A binder for this site on endoribonuclease YbeY from Verrucomicrobiota faced a mixed surface: strands bearing glutamates, loops bearing histidines and an arginine, and a helix offering nonpolar side chains. The problem was to cover that surface without stripping water from polar groups that had no new partner.

Target sequence: MPAAKLPSPHVHNHQRKHKLDTRWLKKVAKAALPECLSAAKSADAPLHQLEEIEISLISDEEIARVHGEFLEDPTPTDVITFHHGEILISTDTAESQGSENGNSVADETALYIIHGLMHLGGWDDHEAEEAAEMARIQEGIWKKALGKGS

Starting minibinder, 89 residues: MLKEKEKKEVLAILRKEAEAIVKYGSGLAEKTKSPKLAKMFEFKVMRLEMLMESAEFAVKEKDPKEVREEYLEKFARVKKKIEKLAKEQ

This is the structural model for those sequences.
């Protein structure tokens, strides 16, 4: 068997309010991908089939517009995931939630990337039990991908 | 050296390419009978437009030659995905 190819993550900054290092975020995504793939709920999950994953950092205003225009997956407004390999992240939400959680905007944005990868792995956070298990797994992956913590 | 002139030249190159890809993807969105495919083409066009907007900011902070190379590659990747979708209809 050829080694399974990891999808290539690409991080695109489309917002101007927050100073975020897209190279670092790409490194975090790359570090998280093997474990997200291992945690995938089935071999049929999009994460096993995608060649590339596009990660876009946008504002609250832009994510609400995309949510209204392209309602393909009814995820929370902080993160939208499309099964064809798109993850959109509100950095405004990452700032506000990160502040509440004691995380920098960068670290919270990294968490949202991993959350999107988990969704591409077939995880669904609509039901409380699955959401709790998903959150525990993604938090573990997030902390490991950050190394010592930010 | 005239940084403003070099920035304008890079942006002109990128805008020309972005406009071509947007026209191509938008045309495919209008022609297809599949609502799902139309949305996928429109999403790729939106991604291209977001990339062009980001390039306009990037030239203010980065070497224009590096911005040109980076964004032409990003545009090419979007174009390839549009072409792949077009072959699947």
């Amino acid at each position: 068997m050829p080694a399974a190819k990891l999808p290539s993550p690409h991080v695109h900054n489309h917002q101007r309010k927050h100073k975020l290092d897209t190279r670092w975020l790409k490194k975090v995504a790359k570090a998280a991908l093997p474990e997200c793939l291992s945690a995938a709920k089935s071999a049929d999950a999009p994460l096993h089939q995608l060649e590339e994953i596009e990660i876009s950092l946008i504002s609250d205003e832009e994510i609400a517009r995309v949510h209204g225009e392209f309602l393909e997956d009814p995820t929370p407004t902080d993160v939208i995931t499309f099964h064809h390999g798109e993850i959109l992240i509100s950095t405004d939400t990452a700032e506000s939630q990160g502040s509440e959680n004691g995380n920098s905007v960068a670290d919270e944005t990294a968490l949202y990337i991993i959350h999107g990868l988990m969704h591409l792995g077939g995880w669904d956070d609509h039901e409380a039990e699955e959401a709790a298990e998903m959150a525990r797994i993604q938090e573990g992956i997030w902390k490991k991908a950050l190394g010592k913590g930010s | 050296m005239l940084k403003e002139k070099e920035k304008k030249e890079v942006l002109a190159i990128l805008r020309k390419e972005a406009e071509a890809i947007v026209k191509y993807g938008s045309g495919l969105a209008e022609k297809t009978k599949s609502p799902k495919l139309a949305k996928m083409f429109e999403f790729k066009v939106m991604r291209l437009e977001m990339l062009m907007e980001s390039a306009e900011f990037a030239v203010k902070e980065k070497d224009p030659k590096e911005v040109r190379e980076e964004y032409l590659e990003k545009f090419a990747r979007v174009k390839k995905k549009i072409e792949k979708l077009a072959k699947e209809q």

The binder met the target with its second and third helices. Each mutant was made from the best design so far, called the parent. All structures and effects on binding were computed from predicted interfaces, and none was measured.

## Mutant 1: R47K/F57Y

In binder helix 2, Arg47 touched target Glu54, Ser56 and Glu86, while Phe57 lay against target Arg16. R47K/F57Y was evaluated for binding, and the prediction was favorable, making it the parent. Lys47 formed salt bridges with both glutamates, and Tyr57 stayed against Arg16. Better charge pairing may have helped, though neither replacement was tested alone.

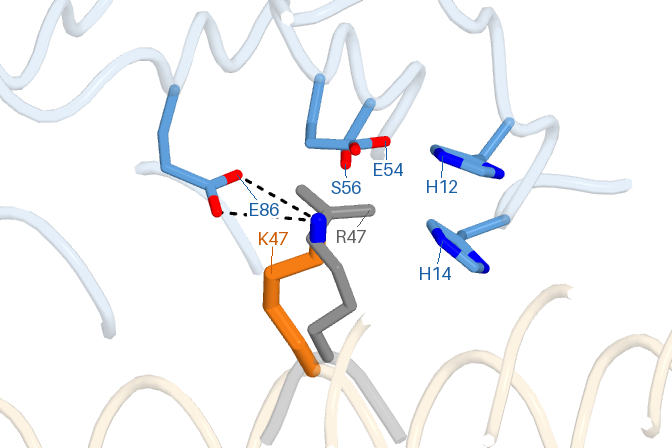
R47K near target Glu54, Ser56 and Glu86, with the old side chain gray, the new one orange and target residues blue. Dashes in these pictures mark polar contacts in a single prediction; some don't hold up in repeat predictions, and the text doesn't count them.

## Mutant 2: K47R/E61K

Binder Lys47 bridged target Glu54 and Glu86, whereas binder Glu61 had no steady partner. K47R/E61K appeared to impair predicted binding severely, and no reliable complex emerged. Since the starting design accommodated Arg47, suspicion fell on the charge reversal at position 61, although the contacts offered no explanation.

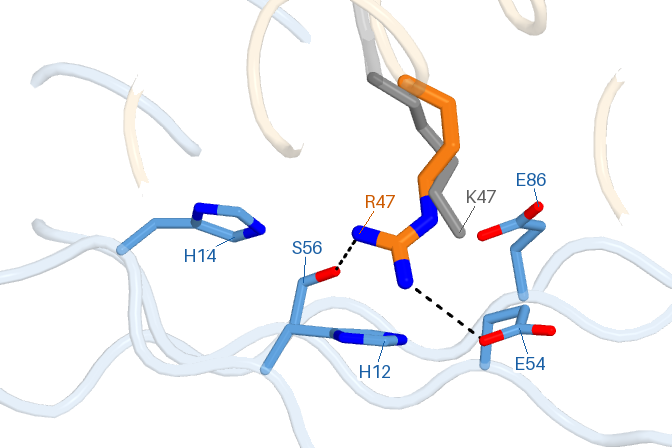
K47R beside target Glu54, Ser56 and Glu86.

## Mutant 3: K47D/K81M

K47D/K81M removed two binder lysines paired with target Glu54, the first also with Glu86. Relative to the parent, it was predicted to bind far worse. The binder could not be placed with confidence, plausibly because it had lost salt bridges and now presented a carboxylate to acidic strands.

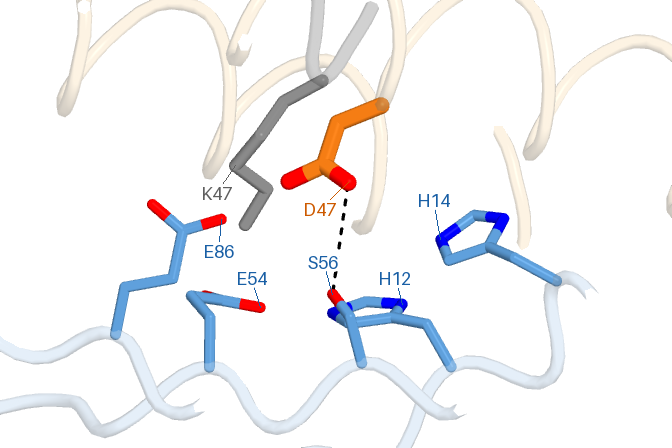
K47D beside target Glu54, Ser56 and Glu86.

## Mutant 4: S54L

Binder Ser54, in helix 2, hydrogen-bonded to target His14 and the backbone of Asn13. Introducing S54L was expected to lower binding sharply. No dependable binding arrangement was found. A leucine side chain cannot make those bonds, and it may also have crowded this polar spot.

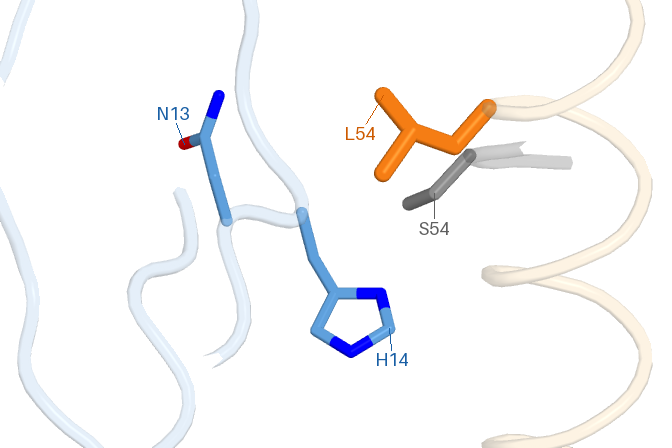
S54L next to target Asn13 and His14.

## Mutant 5: K44Y/S54D

Binder Lys44 paired with target Glu86, and binder Ser54 with target Asn13 and His14. Introducing K44Y/S54D raised the modelled affinity, and both replacements were carried forward. Tyr44 hydrogen-bonded to Glu86, while Asp54 kept a bond to His14 and added a salt bridge to target Arg16. Unlike leucine, aspartate seemed to complement this loop, but its contribution was not isolated.

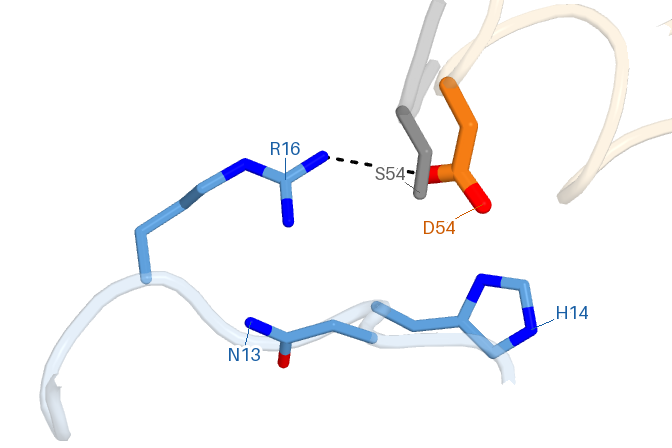
S54D with target Asn13, His14 and Arg16.

## Mutant 6: R77P/L85Q

In binder helix 3, Arg77 lay across target His10, Glu52 and Glu54, forming a salt bridge with the last; binder Leu85 had no lasting contact. The computed verdict on R77P/L85Q was unfavorable. Neither new residue engaged the target. Losing the arginine probably mattered, and proline, lacking a backbone amide hydrogen, may have disturbed the helix.

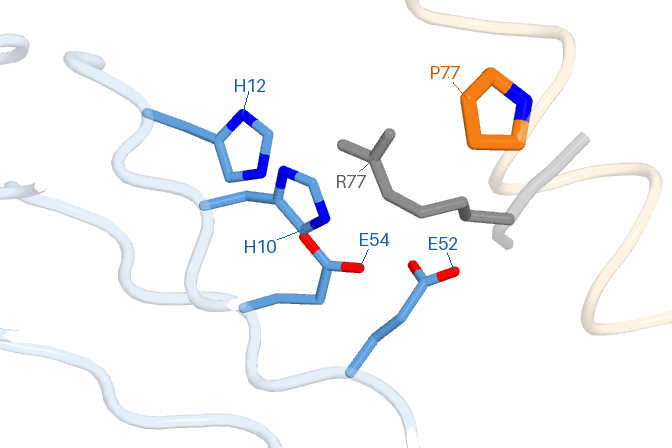
R77P with target His10, His12, Glu52 and Glu54.

## Mutant 7: M50Y

Binder Met50, in helix 2, rested on target His14. M50Y appeared to have little effect on predicted binding and was not retained. Tyr50 kept that contact and hydrogen-bonded to target Glu62 and Arg65. Such bonds may merely have replaced those already made with water.

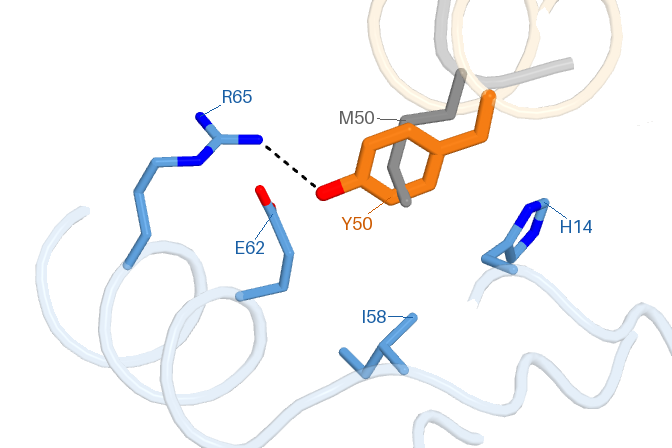
M50Y among target His14, Ile58, Glu62 and Arg65.

## Mutant 8: E17R/M50Y

E17R/M50Y repeated the replacement beside target His14 and reversed the charge of binder Glu17, a helix 1 residue with no regular target partner. Relative to the parent, which stayed in place, it was predicted to bind about equally. Arg17 found no partner either, and Tyr50 touched only His14, suggesting that its earlier hydrogen bonds were marginal.

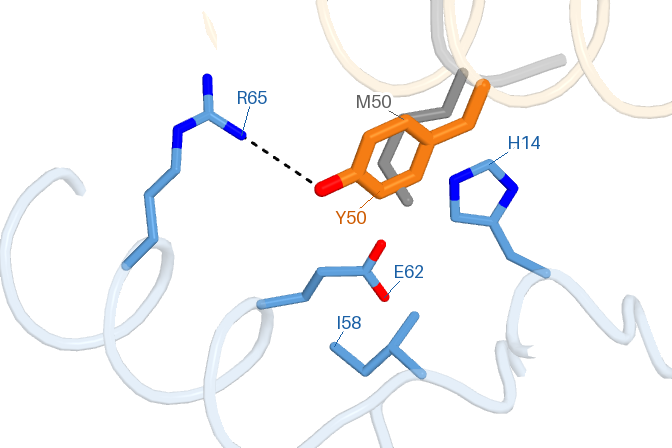
M50Y with target His14, Ile58, Glu62 and Arg65.

## Mutant 9: K47R/M50F

Binder Lys47 paired with target Glu86, and binder Met50 touched target His14. Introducing K47R/M50F was expected to leave binding intact, and the parent was kept. Arg47 preserved the salt bridge and hydrogen-bonded to target Ser56, while Phe50 lay on His14. Either basic residue thus seemed acceptable at position 47, strengthening the suspicion of E61K in mutant 2.

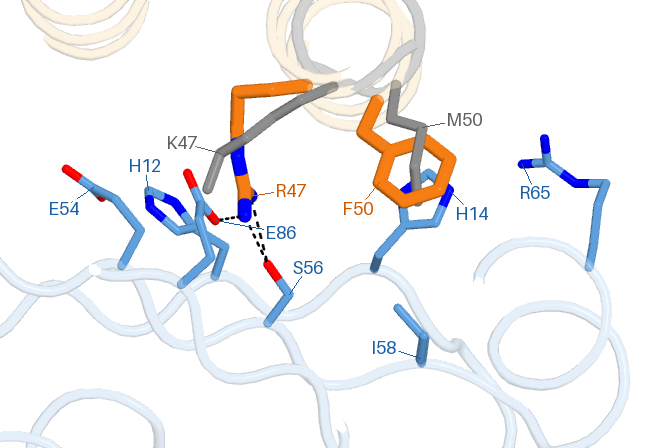
K47R/M50F with target His14, Glu54, Ser56 and Glu86.

## Mutant 10: Y71F

Binder Tyr71, in helix 3, made no sustained contact with the target. Introducing Y71F raised the predicted affinity, giving a new parent. Phe71 also stayed out of the interface, although binder Glu53 now touched target His14. Removing the hydroxyl may have improved the binder's internal packing, but the contacts did not establish a cause.

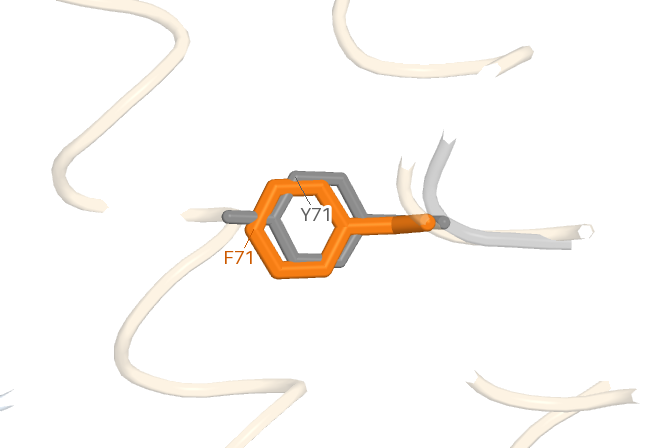
Y71F, with no target residue near enough to be drawn.

## Mutant 11: K36R/M40R

Early in binder helix 2, Lys36 formed a salt bridge with target Glu72, and Met40 leaned on target His84. K36R/M40R received a favorable binding prediction and became the parent. Arg36 let go of Glu72, while Arg40 remained on His84. Binder Lys47 and Lys81 gained bonds to target Ser56 and Glu54, respectively, as binder Tyr44 left target Glu86. Added positive charge may have suited this acidic face, but neither replacement could be credited separately.

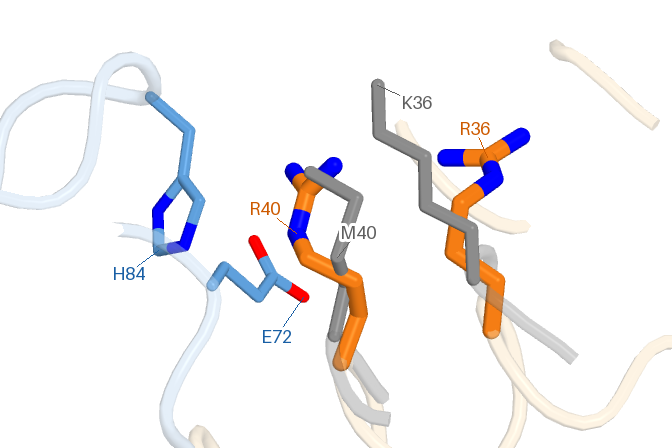
K36R/M40R with target Glu72 and His84.

## Mutant 12: M50W/L85I

Binder Met50 touched target His14, while binder Leu85 lacked a steady partner. M50W/L85I appeared to leave computed binding unchanged and was set aside. Trp50 extended from His14 to target Ile58 and Val66, and Ile85 remained unengaged. Again, a larger side chain at position 50 seemed to bring no net benefit.

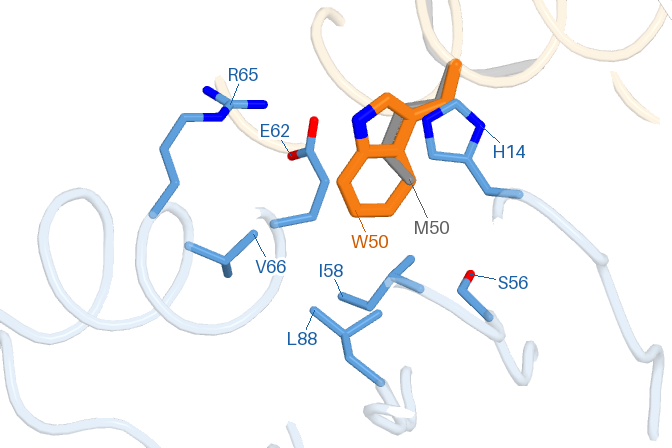
M50W among target His14, Ile58 and Val66.

## Mutant 13: M50N/Y57W

Binder Met50 and Tyr57 lay against target His14 and Arg16, respectively. Relative to the parent, M50N/Y57W was predicted to bind worse. Asn50 hydrogen-bonded to His14 and Trp57 stayed on Arg16, but binder Glu42 and Phe43 lost contact with target Phe70 and Leu88. The small polar residue, the larger ring or both may have shifted helix 2.

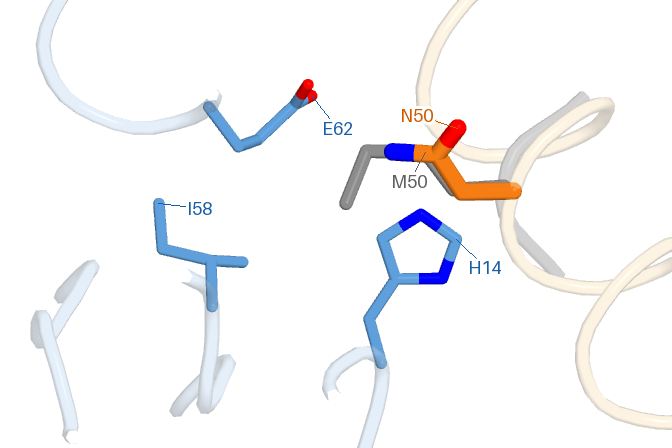
M50N near target His14, Ile58 and Glu62.

## Mutant 14: E53Q/D54N

Binder Glu53 and Asp54 both touched target His14, and Asp54 also paired with target Arg16. Introducing E53Q/D54N was expected to lower binding greatly. Gln53 only grazed target Glu62, while Asn54 hydrogen-bonded to target Asn13, His14 and Arg16. Because these amides preserve shape but remove charge, the loop apparently favored negative charge at one or both positions.

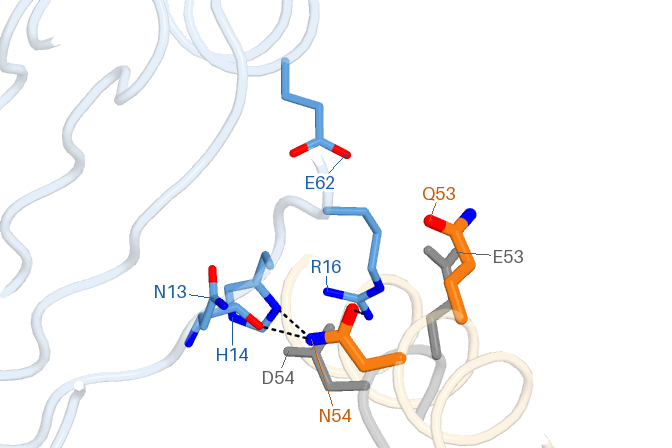
E53Q/D54N with target Asn13, His14, Arg16 and Glu62.

## Mutant 15: E42F/Y57D

Binder Glu42 rested against target Phe70, and binder Tyr57 against target Arg16. Introducing E42F/Y57D lowered the modelled affinity steeply. Phe42 scarcely reached Phe70, and Asp57 formed a salt bridge with Arg16. That charge pair apparently could not compensate for packing lost at these positions and elsewhere along the helix.

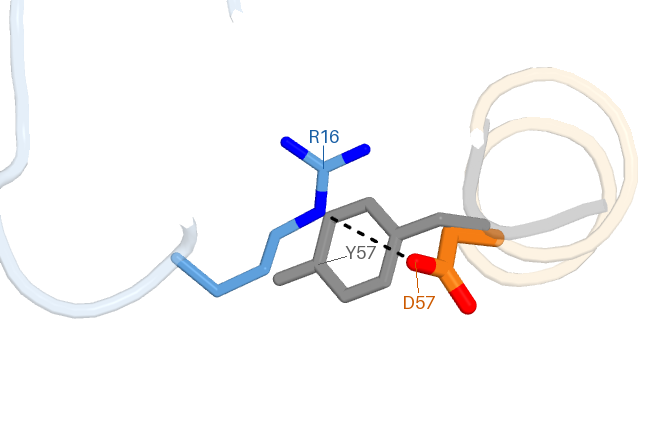
Y57D beside target Arg16.

## Mutant 16: F43I/M50Y

Binder Phe43 nestled among target Phe70, Phe82, His84, Glu86 and Leu88, while binder Met50 touched target His14. The binding prediction for F43I/M50Y was strongly unfavorable. Ile43 failed to reach Glu86 and Leu88, although Tyr50 added contacts with target Ile58 and Glu62. M50Y alone had been neutral in an earlier parent, so the likelier cause was the shorter, branched isoleucine filling the pocket poorly.

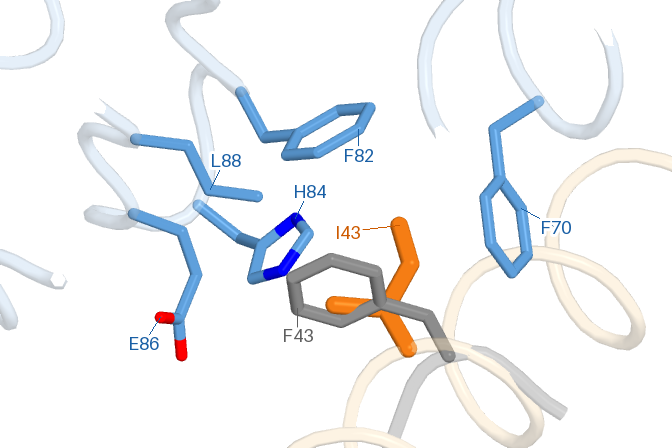
F43I among target Phe70, Phe82, His84, Glu86 and Leu88.

## Mutant 17: M46Q/Y57E

Binder Met46 covered target Val66 and Phe70, and binder Tyr57 flanked target Arg16. M46Q/Y57E appeared to impair predicted binding severely. Gln46 kept Phe70 but exchanged Val66 for hydrogen bonds to target Arg65 and Glu69, while Glu57 touched Arg16 without a salt bridge. Loss of nonpolar surface at either position could have been responsible.

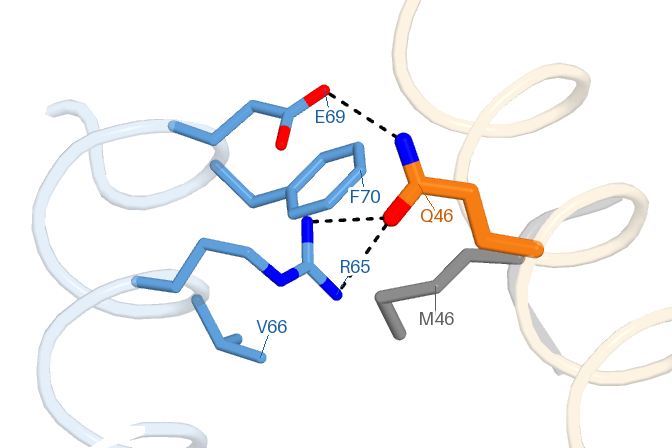
M46Q with target Arg65, Val66, Glu69 and Phe70.

## What the target favored

The best design was mutant 11, which carried K36R/M40R/K44Y/R47K/S54D/F57Y/Y71F. Its interface was modelled with confidence, and it was predicted to bind far better than the starting design.

Final sequence: MLKEKEKKEVLAILRKEAEAIVKYGSGLAEKTKSPRLAKRFEFYVMKLEMLMEDAEYAVKEKDPKEVREEFLEKFARVKKKIEKLAKEQ

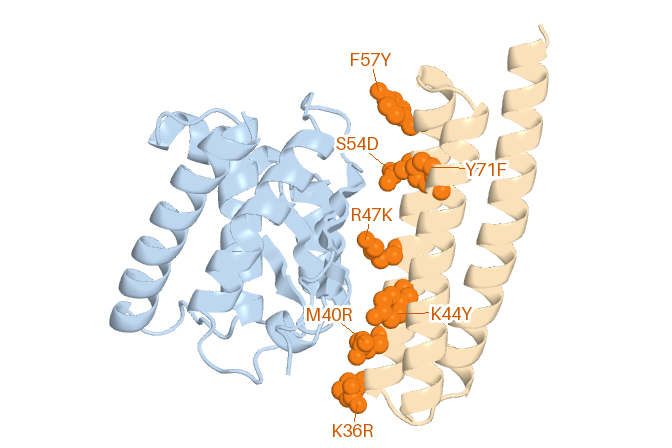
The final complex, with the target pale blue, the binder pale orange and side chains that differ from the start as orange spheres.

The predictions favored a nonpolar anchor on binder helix 2, with an aromatic ring at position 43 beside target Phe70 and Phe82, and methionine at 46 over target Val66. Opposite target Glu54 and Glu86, they favored basic binder residues: lysine or arginine at 47, supported by Arg77 and Lys81 from helix 3. At target His14 and Arg16, they favored the binder's acidic Glu53 and Asp54, with the ring of Tyr57 alongside. Binder position 50 tolerated methionine or an aromatic residue, and Phe71 helped from outside the interface.

The clearest thing to avoid was leucine at binder position 54. Paired replacements, less certain in their attribution, also argued against neutralizing 53 and 54, shrinking 43, placing polar amides at 46 or 50, placing acids at 47 or 57, and introducing lysine at 61 or proline at 77. Additional hydrogen bonds alone were a poor guide to predicted binding.